# Antibody Fv edits against a DUF2007 domain-containing protein

The target, a DUF2007 domain-containing protein from Gammaproteobacteria: MSKTITKTFKSHDTLSNVREDLIATGIEQEQIFVDKDNNQVKVIIPAEAEPEILEIMNRHQPID

The starting Fv, numbered sequentially along each chain: VH: EVQLQESGPGLVKPSETLSLTCTVSGFSVRSKVVSWVRQPPGKGLEWLGVMLLDGGAKYNSVFKSRLTISKDNSKNQVSLKLSSVTAADTAVYYCARFNADADSFDYWGQGTLVTVSS VL: DIVLTQSPDSLAVSLGERATINCRASESLSSSSTNRLHWFQQKPGQPPKLLIYRASNRASGIPDRFSGSGSRTDFTLTISSLQAEDVAVYYCHQSYLLPNTFGGGTKVEIK

Folding the sequences together gives this model.
Amino acid sequence: MSKTITKTFKSHDTLSNVREDLIATGIEQEQIFVDKDNNQVKVIIPAEAEPEILEIMNRHQPID
Amino acid sequence: EVQLQESGPGLVKPSETLSLTCTVSGFSVRSKVVSWVRQPPGKGLEWLGVMLLDGGAKYNSVFKSRLTISKDNSKNQVSLKLSSVTAADTAVYYCARFNADADSFDYWGQGTLVTVSS
Amino acid sequence: DIVLTQSPDSLAVSLGERATINCRASESLSSSSTNRLHWFQQKPGQPPKLLIYRASNRASGIPDRFSGSGSRTDFTLTISSLQAEDVAVYYCHQSYLLPNTFGGGTKVEIK
């Protein structure tokens, strides 16, 4: 079952860095959506991957 | 103009800690991911781990708690420590830049040989 | 861990002839359309050099005699007309999962 994780960050540079880290760990570029207008990154993943992906995203100190 | 360069002692005694530094230029470790890879003499390539952009690291579980990868953003450096070394840790050690568009390593350092010997 | 099995271990090819190297992954290297399988060339005393990324894309500066093909678990590197400077060891690499892994290498020599 797929899940969408959405996190909000402080700056556009942080959005880029989150994307880089996710891709470096094996997430496909098509699973990642960067919304610069809302300072958000969305990731579509299998539910079993959620703890690992949250750990990566939370290290970038999301504001939500 | 992208360059990576490994540095550190070439000889390490068994049971001690191997410590290496990767100094990069032409890009920032604030925005590009760097990994460590080693190659024992005459053998293939072995991925050690990756330094993620917010300072977290992921490791090859073969090395368990022996590996520590860290970075210093102000010096544009990524460091590797491997504790409790044995002769099996003798290898050429490389750092390599991850290219998110290629999903692979586009630039490598020249490598540094580390020999573990009494 | 994903095991990459290269074949053959070594290969002797006459100048100007075709060299073909295979890489088989123990698991699919794609969950959609992108295959995270790459090819590197390594000459003695040098670091690996990226040749082909995502199965079939040539890296910058790589001559068009190098091509890659395949998907999911079965991949091929082809050198269409072997040149003297192509004598090297070739490695496949996967970035689909951590730990990243490499094939055992294929040594290419002039016959």

All structures and binding effects here are computed rather than measured, and could be mistaken.

## Heavy CDR2 and light CDR1

Changing heavy Leu52, light Ser31 and light Ser32 to Arg yields a far looser predicted binder than the starting design, which serves as the reference. Heavy Leu52 ordinarily packs against target Asp21 and Thr25, and both serines hydrogen-bond to target Glu28. Arginine might seem suited to these acidic neighbours, but the mutant has no reliable pose, perhaps because such long side chains cannot fit where shorter ones sit close.

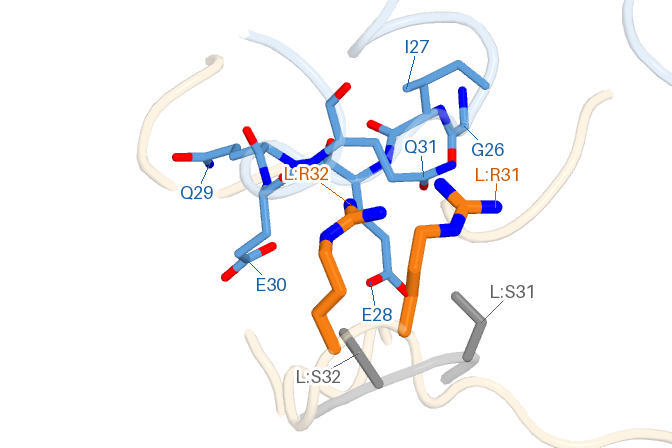
Light Ser31 and Ser32 to Arg, overlaid on the reference pose near target Glu28, with old side chains gray, new ones orange and target residues blue. In every panel, a dashed line is a polar contact in that particular model; the text goes by what most predictions agree on, which may be fewer bonds.

When heavy Leu53 to Lys, Gly56 to Asp and Asp101 to Ala are introduced into the reference, predicted binding is greatly weakened. Heavy Leu53 lies against target Asn17, Glu20 and Asp21, with a backbone hydrogen bond to Asp21, while heavy Gly56 and Asp101 only graze the target. No dependable complex emerges. Disrupted leucine packing is a plausible cause, although the edits cannot be separated.

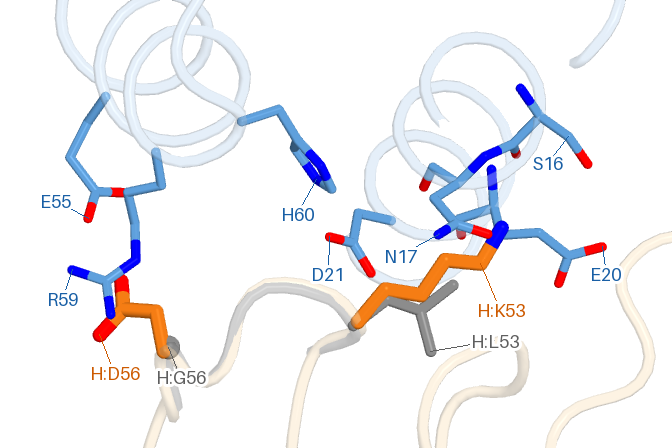
Heavy Leu53 to Lys and Gly56 to Asp, overlaid on the reference pose near target Glu20, Asp21 and Arg59.

The mutant with heavy Val33 to Glu, heavy Asp101 to Asn and light Arg36 to Ile falls far below the reference in predicted binding. In the reference, light Arg36 hydrogen-bonds to the backbone of target Ile23, Gly26 and Ile27, where a helix gives way to a loop. An isoleucine side chain cannot donate such bonds, and glutamate puts a charge where heavy Val33 rests on target Ala24. Either could explain why the mutant cannot be placed with confidence.

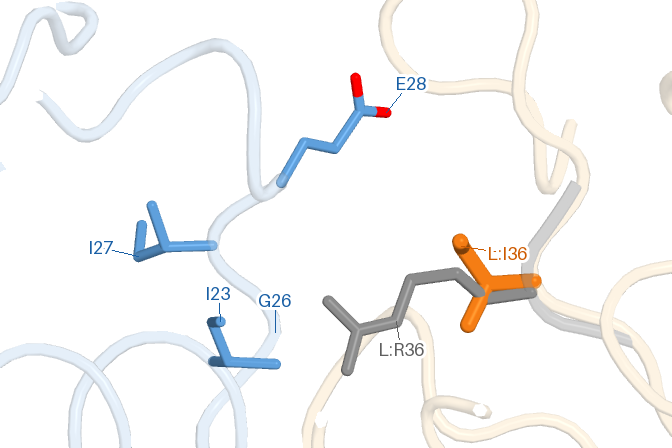
Light Arg36 to Ile, overlaid on the reference pose beside target Ile23, Gly26 and Ile27.

## The heavy chain against the target helices

Applying heavy Asp54 to Ile, heavy Asp103 to Tyr and light Leu98 to Pro yields a looser predicted binder. Heavy Asp54 has a mixed environment, forming a salt bridge with target Arg59 while lying near the like charge of target Asp21. Isoleucine removes both effects, still packs on target Arg59 and His60, and makes a backbone hydrogen bond to Asp21. Heavy Tyr103 packs on target Ile23 and Gln29 and bonds to the latter's backbone, whereas light Pro98 gives up most of the contact with target Thr25.

Elsewhere, light Arg36 gains a salt bridge to target Glu28, but backbone hydrogen bonds disappear between heavy Arg30 and target Asn17, heavy Ala100 and target Gln29, and light Ser31 and target Glu28. These scattered losses may outweigh the gains.

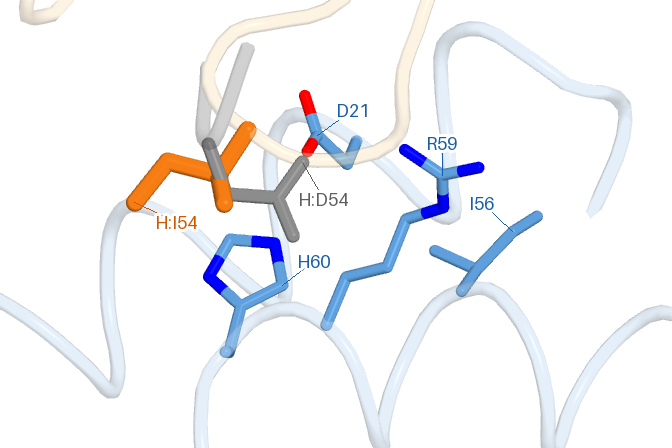
Heavy Asp54 to Ile among target Asp21, Arg59 and His60.

When heavy Leu52 to Glu and light Ser33 to Gly are introduced, predicted binding is severely weakened. Light Ser33 has no lasting contact with the target, though glycine could make its loop more flexible. Glutamate at heavy 52 would replace the leucine's packing with a negative charge beside target Asp21. The mutant finds no credible pose, and since a mutant with arginine here fares similarly, the position probably prefers a nonpolar side chain to either charge.

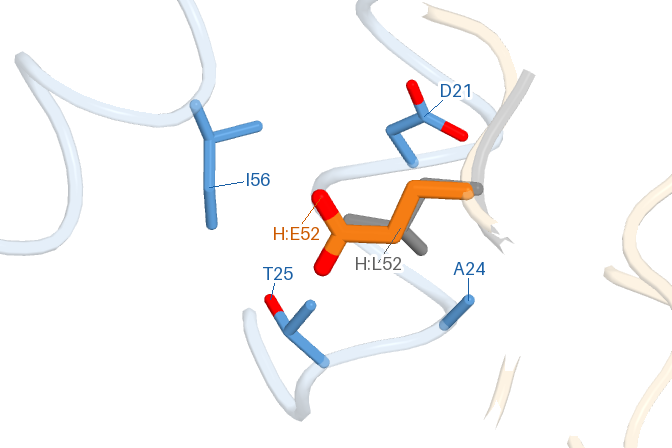
Heavy Leu52 to Glu, overlaid on the reference pose near target Asp21, Ala24, Thr25 and Ile56.

The mutant combining heavy Arg30 to Thr, Val33 to Thr and Asp54 to Gln outperforms the reference in predicted binding. Heavy Gln54 keeps the packing on target Arg59 and His60 and makes backbone hydrogen bonds to target Asp21 and Arg59. Heavy Gly55 and Gly56 also gain backbone bonds to that arginine, although heavy Lys58 now lies close to its positive charge. Heavy Thr33 covers target Ala24 as valine did, and heavy Thr30 lets go of the bond to target Asn17. A neutral polar residue may suit the space between opposite charges better than aspartate, but no edit is isolated. This mutant becomes the reference.

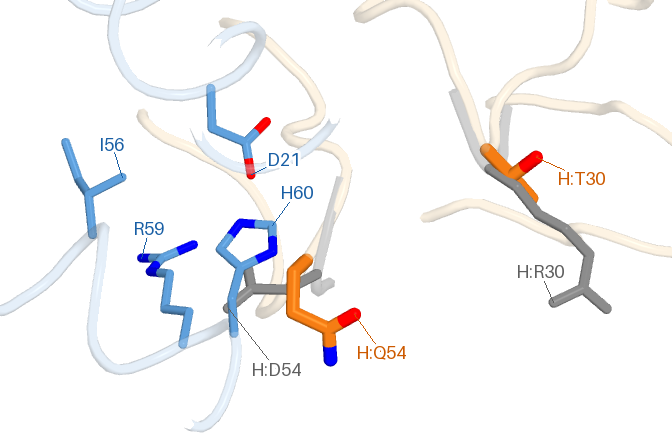
Heavy Asp54 to Gln and Arg30 to Thr, shown with target Asp21, Ile56, Arg59 and His60.

Heavy Gln54 to Ser, heavy Gly56 to Asn and light Ser95 to Asn, applied together, yield a tighter predicted binder. Heavy Ser54 retains the backbone bond to target Asp21 and the packing on Arg59 and His60. Heavy Asn56 hydrogen-bonds to target Glu55 and lies against Arg59, while light Asn95 only brushes target Gly26, as serine did. The backbone bonds from heavy 54, 55 and 56 to target Arg59 are lost, but so is that arginine's unfavourable closeness to heavy Lys58. Relief of this repulsion may contribute to the gain. All three edits pass into the reference.

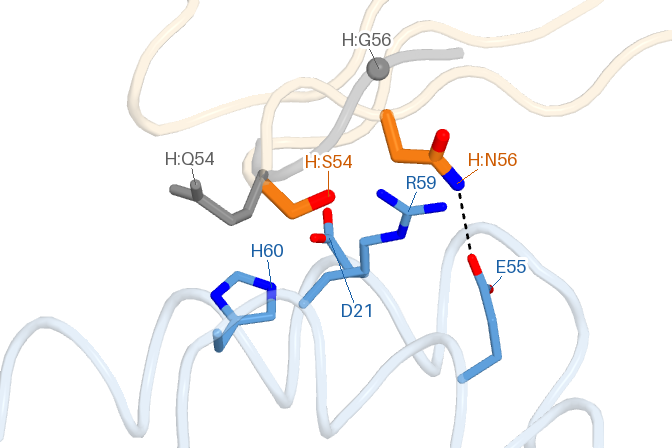
Heavy Gln54 to Ser and Gly56 to Asn beside target Asp21, Glu55, Arg59 and His60.

When heavy Ser54 to Leu, heavy Phe98 to Leu and light Leu98 to Ile are introduced, predicted binding drops sharply. Heavy Phe98 normally covers target Ile23 and Ala24, and light Leu98 rests on target Thr25. The replacements stay hydrophobic but change shape, which could loosen that packing. Leucine at heavy 54 also brings a nonpolar group between target Asp21 and Arg59, as isoleucine did in another weakened mutant. With no trustworthy pose, these explanations remain tentative.

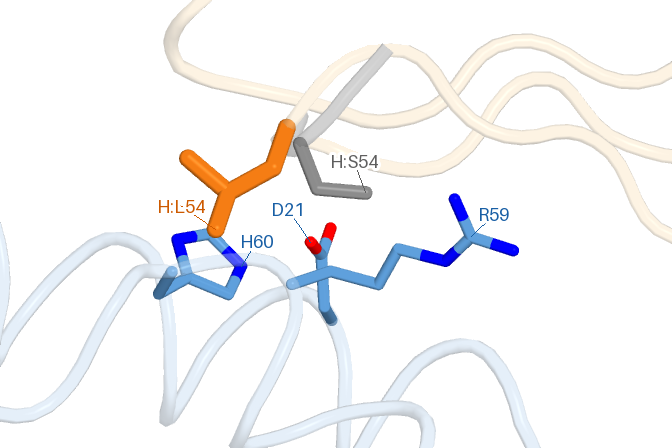
Heavy Ser54 to Leu, overlaid on the reference pose among target Asp21, Arg59 and His60.

## Around the target's helix end and loop

The mutant carrying heavy Leu52 to Arg, heavy Ala100 to Gln and light Thr34 to Asn markedly underperforms the reference in predicted binding. Heavy Ala100 sits against target Ile23 and makes a backbone hydrogen bond to Gln29, a close fit that glutamine might disturb. Light Thr34 is by now only in slight contact with target Glu28 and Glu30. The complex cannot be modelled reliably, as with both earlier mutants that put a charge at heavy 52, so the glutamine need not be responsible.

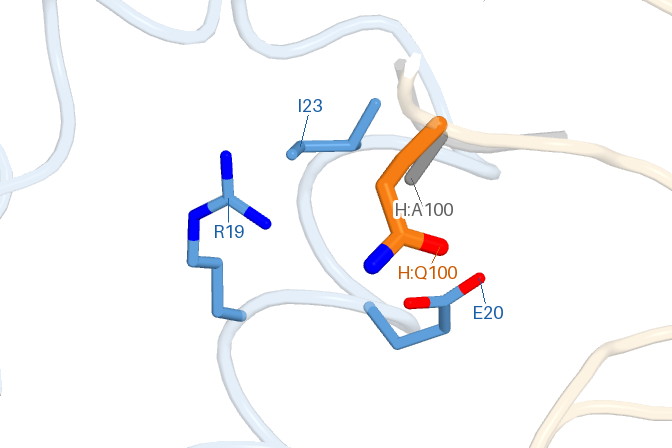
Heavy Ala100 to Gln, overlaid on the reference pose near target Arg19, Glu20 and Ile23.

Applying heavy Lys32 to Glu, heavy Asp101 to Ser and light Arg36 to Tyr yields a much looser predicted binder. Heavy Lys32 and Asp101 lie at the margins of target Glu20 and Gln29, respectively, although reversing the lysine's charge could repel Glu20. Light Arg36 is more deeply engaged, bonding to the backbone of target Ile23 and Ile27 and packing on Ile23 and Gly26. A rigid ring with a single hydroxyl is unlikely to reproduce these bonds, and no convincing pose is found.

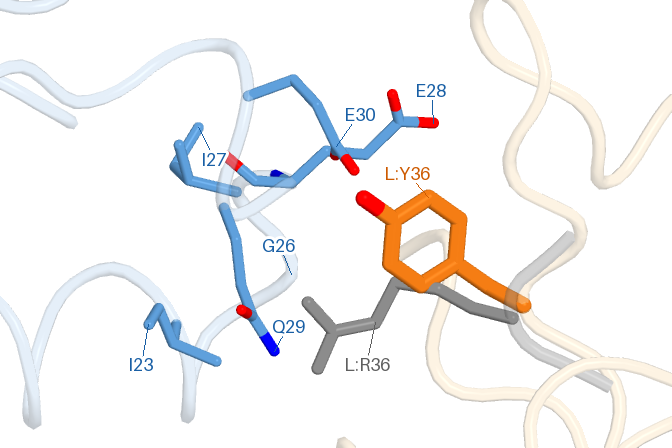
Light Arg36 to Tyr, overlaid on the reference pose beside target Ile23 and the Gly26 to Glu30 segment.

When light Ser31 to Arg and Arg36 to Tyr are introduced, predicted binding is again greatly weakened. The first edit removes a small hydroxyl side chain bonded to target Glu28, and the second removes the guanidinium group that holds the nearby target backbone. The mutant's placement is uncertain. Although light CDR1 keeps its net charge, an arginine at 31 does not appear to compensate for the one lost at 36, suggesting that geometry matters more than charge alone.

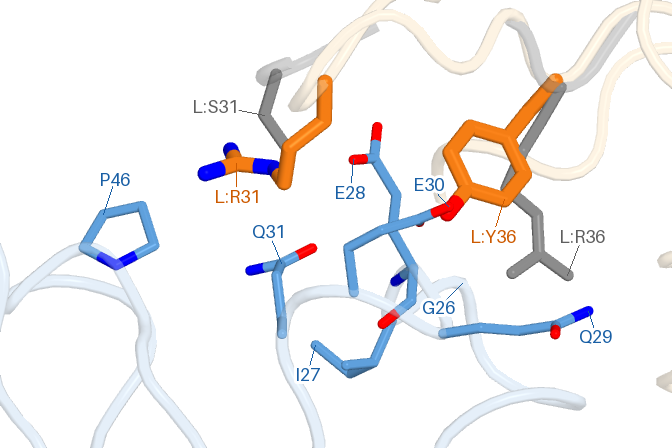
Light Ser31 to Arg and Arg36 to Tyr, overlaid on the reference pose along target Gly26 to Gln31.

The mutant with heavy Asn56 to Tyr, light Arg36 to Tyr and light Arg54 to Thr trails far behind the reference in predicted binding. It adopts a different pose, in which light Tyr36 packs on target Arg19 and makes none of the original arginine's backbone bonds. Heavy Tyr56 stays against target Arg59 without the bond to Glu55, and light Thr54 loses a faint contact with target Gln29. Every mutant lacking light Arg36 has lost or changed its pose, which suggests that this residue anchors the Fv, though it is never edited alone.

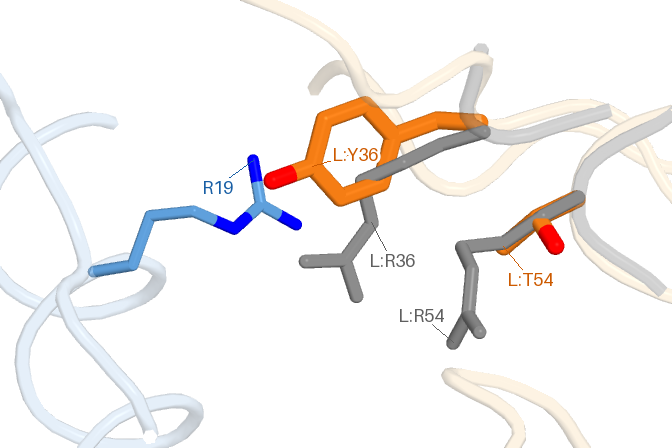
Light Arg36 to Tyr and Arg54 to Thr near target Arg19, with the reference binder overlaid on the mutant's pose.

## The CDR3 loops and their neighbours

Heavy Ala100 to Gln and light Asn95 to Tyr, applied to the reference, yield a far looser predicted binder. Both edits enlarge a side chain, one pressed against target Ile23 and the other just reaching target Gly26. No reliable pose results, this time with heavy Leu52 intact. That strengthens the suspicion that heavy 100 has little spare room, but crowding by the tyrosine is also possible.

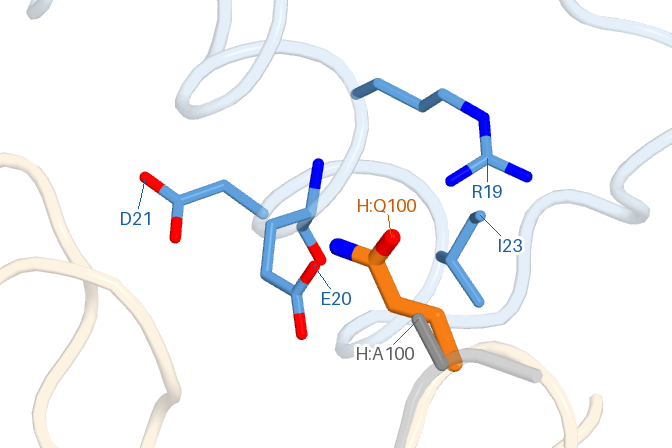
Heavy Ala100 to Gln, overlaid on the reference pose beside target Arg19, Glu20, Asp21 and Ile23.

When heavy Asn56 to Gly and light Pro99 to Lys are introduced, predicted binding is improved. The restored glycine gives up the bond to target Glu55 and most of the contact with Arg59. Light Lys99 only skims target Thr25, where proline had no steady contact, so the edited residues' own contacts do not explain the gain.

Around them, heavy Leu52 and Lys58 now pack on target Ile56, light Ser32 gains a backbone bond to target Glu28, and light Leu98 stops packing on target Thr25. Removing the proline may let light CDR3 settle differently, or the glycine may let heavy CDR2 approach more closely. Both edits are carried into the reference.

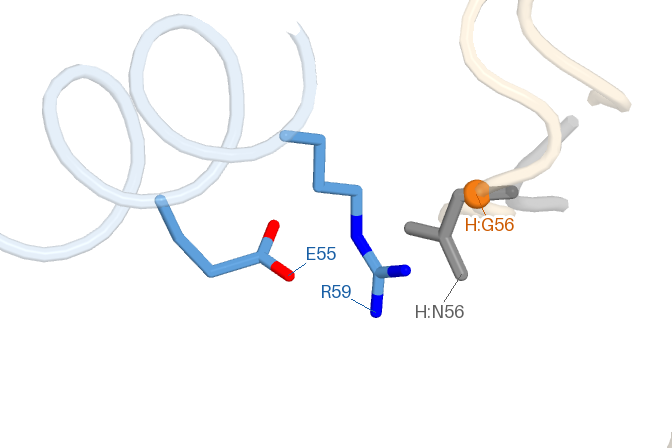
Heavy Asn56 to Gly near target Glu55 and Arg59.

The mutant combining heavy Ser31 to Val, Thr33 to Ser and Phe98 to Ala falls well short of the reference, with far weaker predicted binding. Heavy Val31 grazes target Glu20 just as serine did. Heavy Ser33, lacking threonine's methyl group, hardly reaches target Ala24, and heavy Ala98 loses the ring's packing on both Ile23 and Ala24. Light Leu98 shifts from target Ala49 back to Thr25, and light Ser32 loses its backbone bond to target Glu28. Uncovering the small hydrophobic patch is the likeliest cause of the decline.

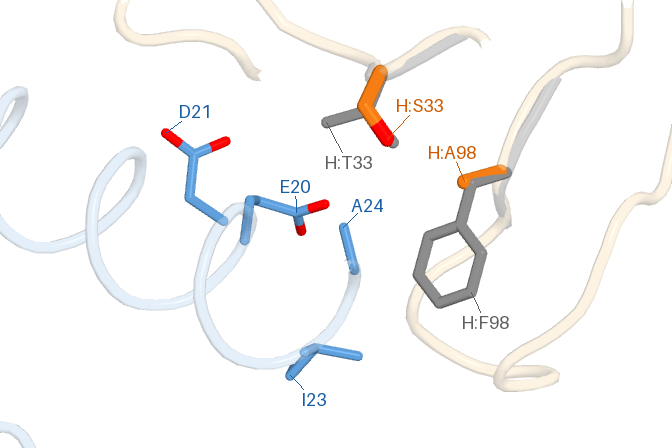
Heavy Phe98 to Ala and Thr33 to Ser opposite target Glu20, Asp21, Ile23 and Ala24.

## The whole interface

The best design is the reference obtained with heavy Asn56 to Gly and light Pro99 to Lys: VH: EVQLQESGPGLVKPSETLSLTCTVSGFSVTSKTVSWVRQPPGKGLEWLGVMLLSGGAKYNSVFKSRLTISKDNSKNQVSLKLSSVTAADTAVYYCARFNADADSFDYWGQGTLVTVSS VL: DIVLTQSPDSLAVSLGERATINCRASESLSSSSTNRLHWFQQKPGQPPKLLIYRASNRASGIPDRFSGSGSRTDFTLTISSLQAEDVAVYYCHQNYLLKNTFGGGTKVEIK

It differs from the start by heavy Arg30 to Thr, Val33 to Thr and Asp54 to Ser, and by light Ser95 to Asn and Pro99 to Lys. Its predicted binding is far better than the starting design's, and its interface is modelled with confidence. Light CDR3 is well engaged: Tyr96 packs on target Glu28, Leu97 on Pro46, and Leu98 on Ala49, Glu52 and Ile53, while the two leucines make backbone-to-backbone hydrogen bonds with target Gly26 and Thr25, respectively.

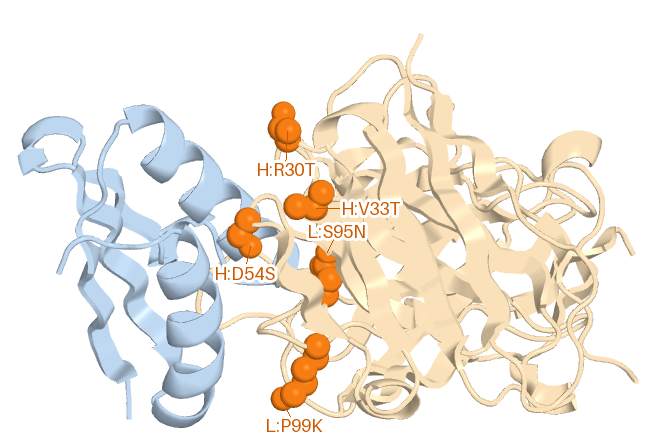
The final complex, with the target pale blue, the binder pale orange and the side chains that differ from the start as orange spheres.

The predictions favor a binder that covers target Ile23 and Ala24 closely, with phenylalanine at heavy 98, a small residue at heavy 100 and threonine or valine at heavy 33. Along the helices they favor leucines at heavy 52 and 53, a neutral polar residue such as serine at heavy 54, and glycine at heavy 56, with heavy Lys58 paired to target Glu55. At the target loop and just beyond it, they favor light Arg36 for the exposed backbone, serines at light 31 and 32 for Glu28, and hydrogen bonds from heavy Asp103 to Gln29 and light Thr34 to Glu30.

Because the edits come in groups, each preference is an inference. The changes that the predictions suggest avoiding are replacing light Arg36, putting a charge at heavy 33, 52 or 53, shrinking heavy Phe98, enlarging heavy Ala100, making heavy 54 hydrophobic, and adding arginines simply because the target surface is acidic.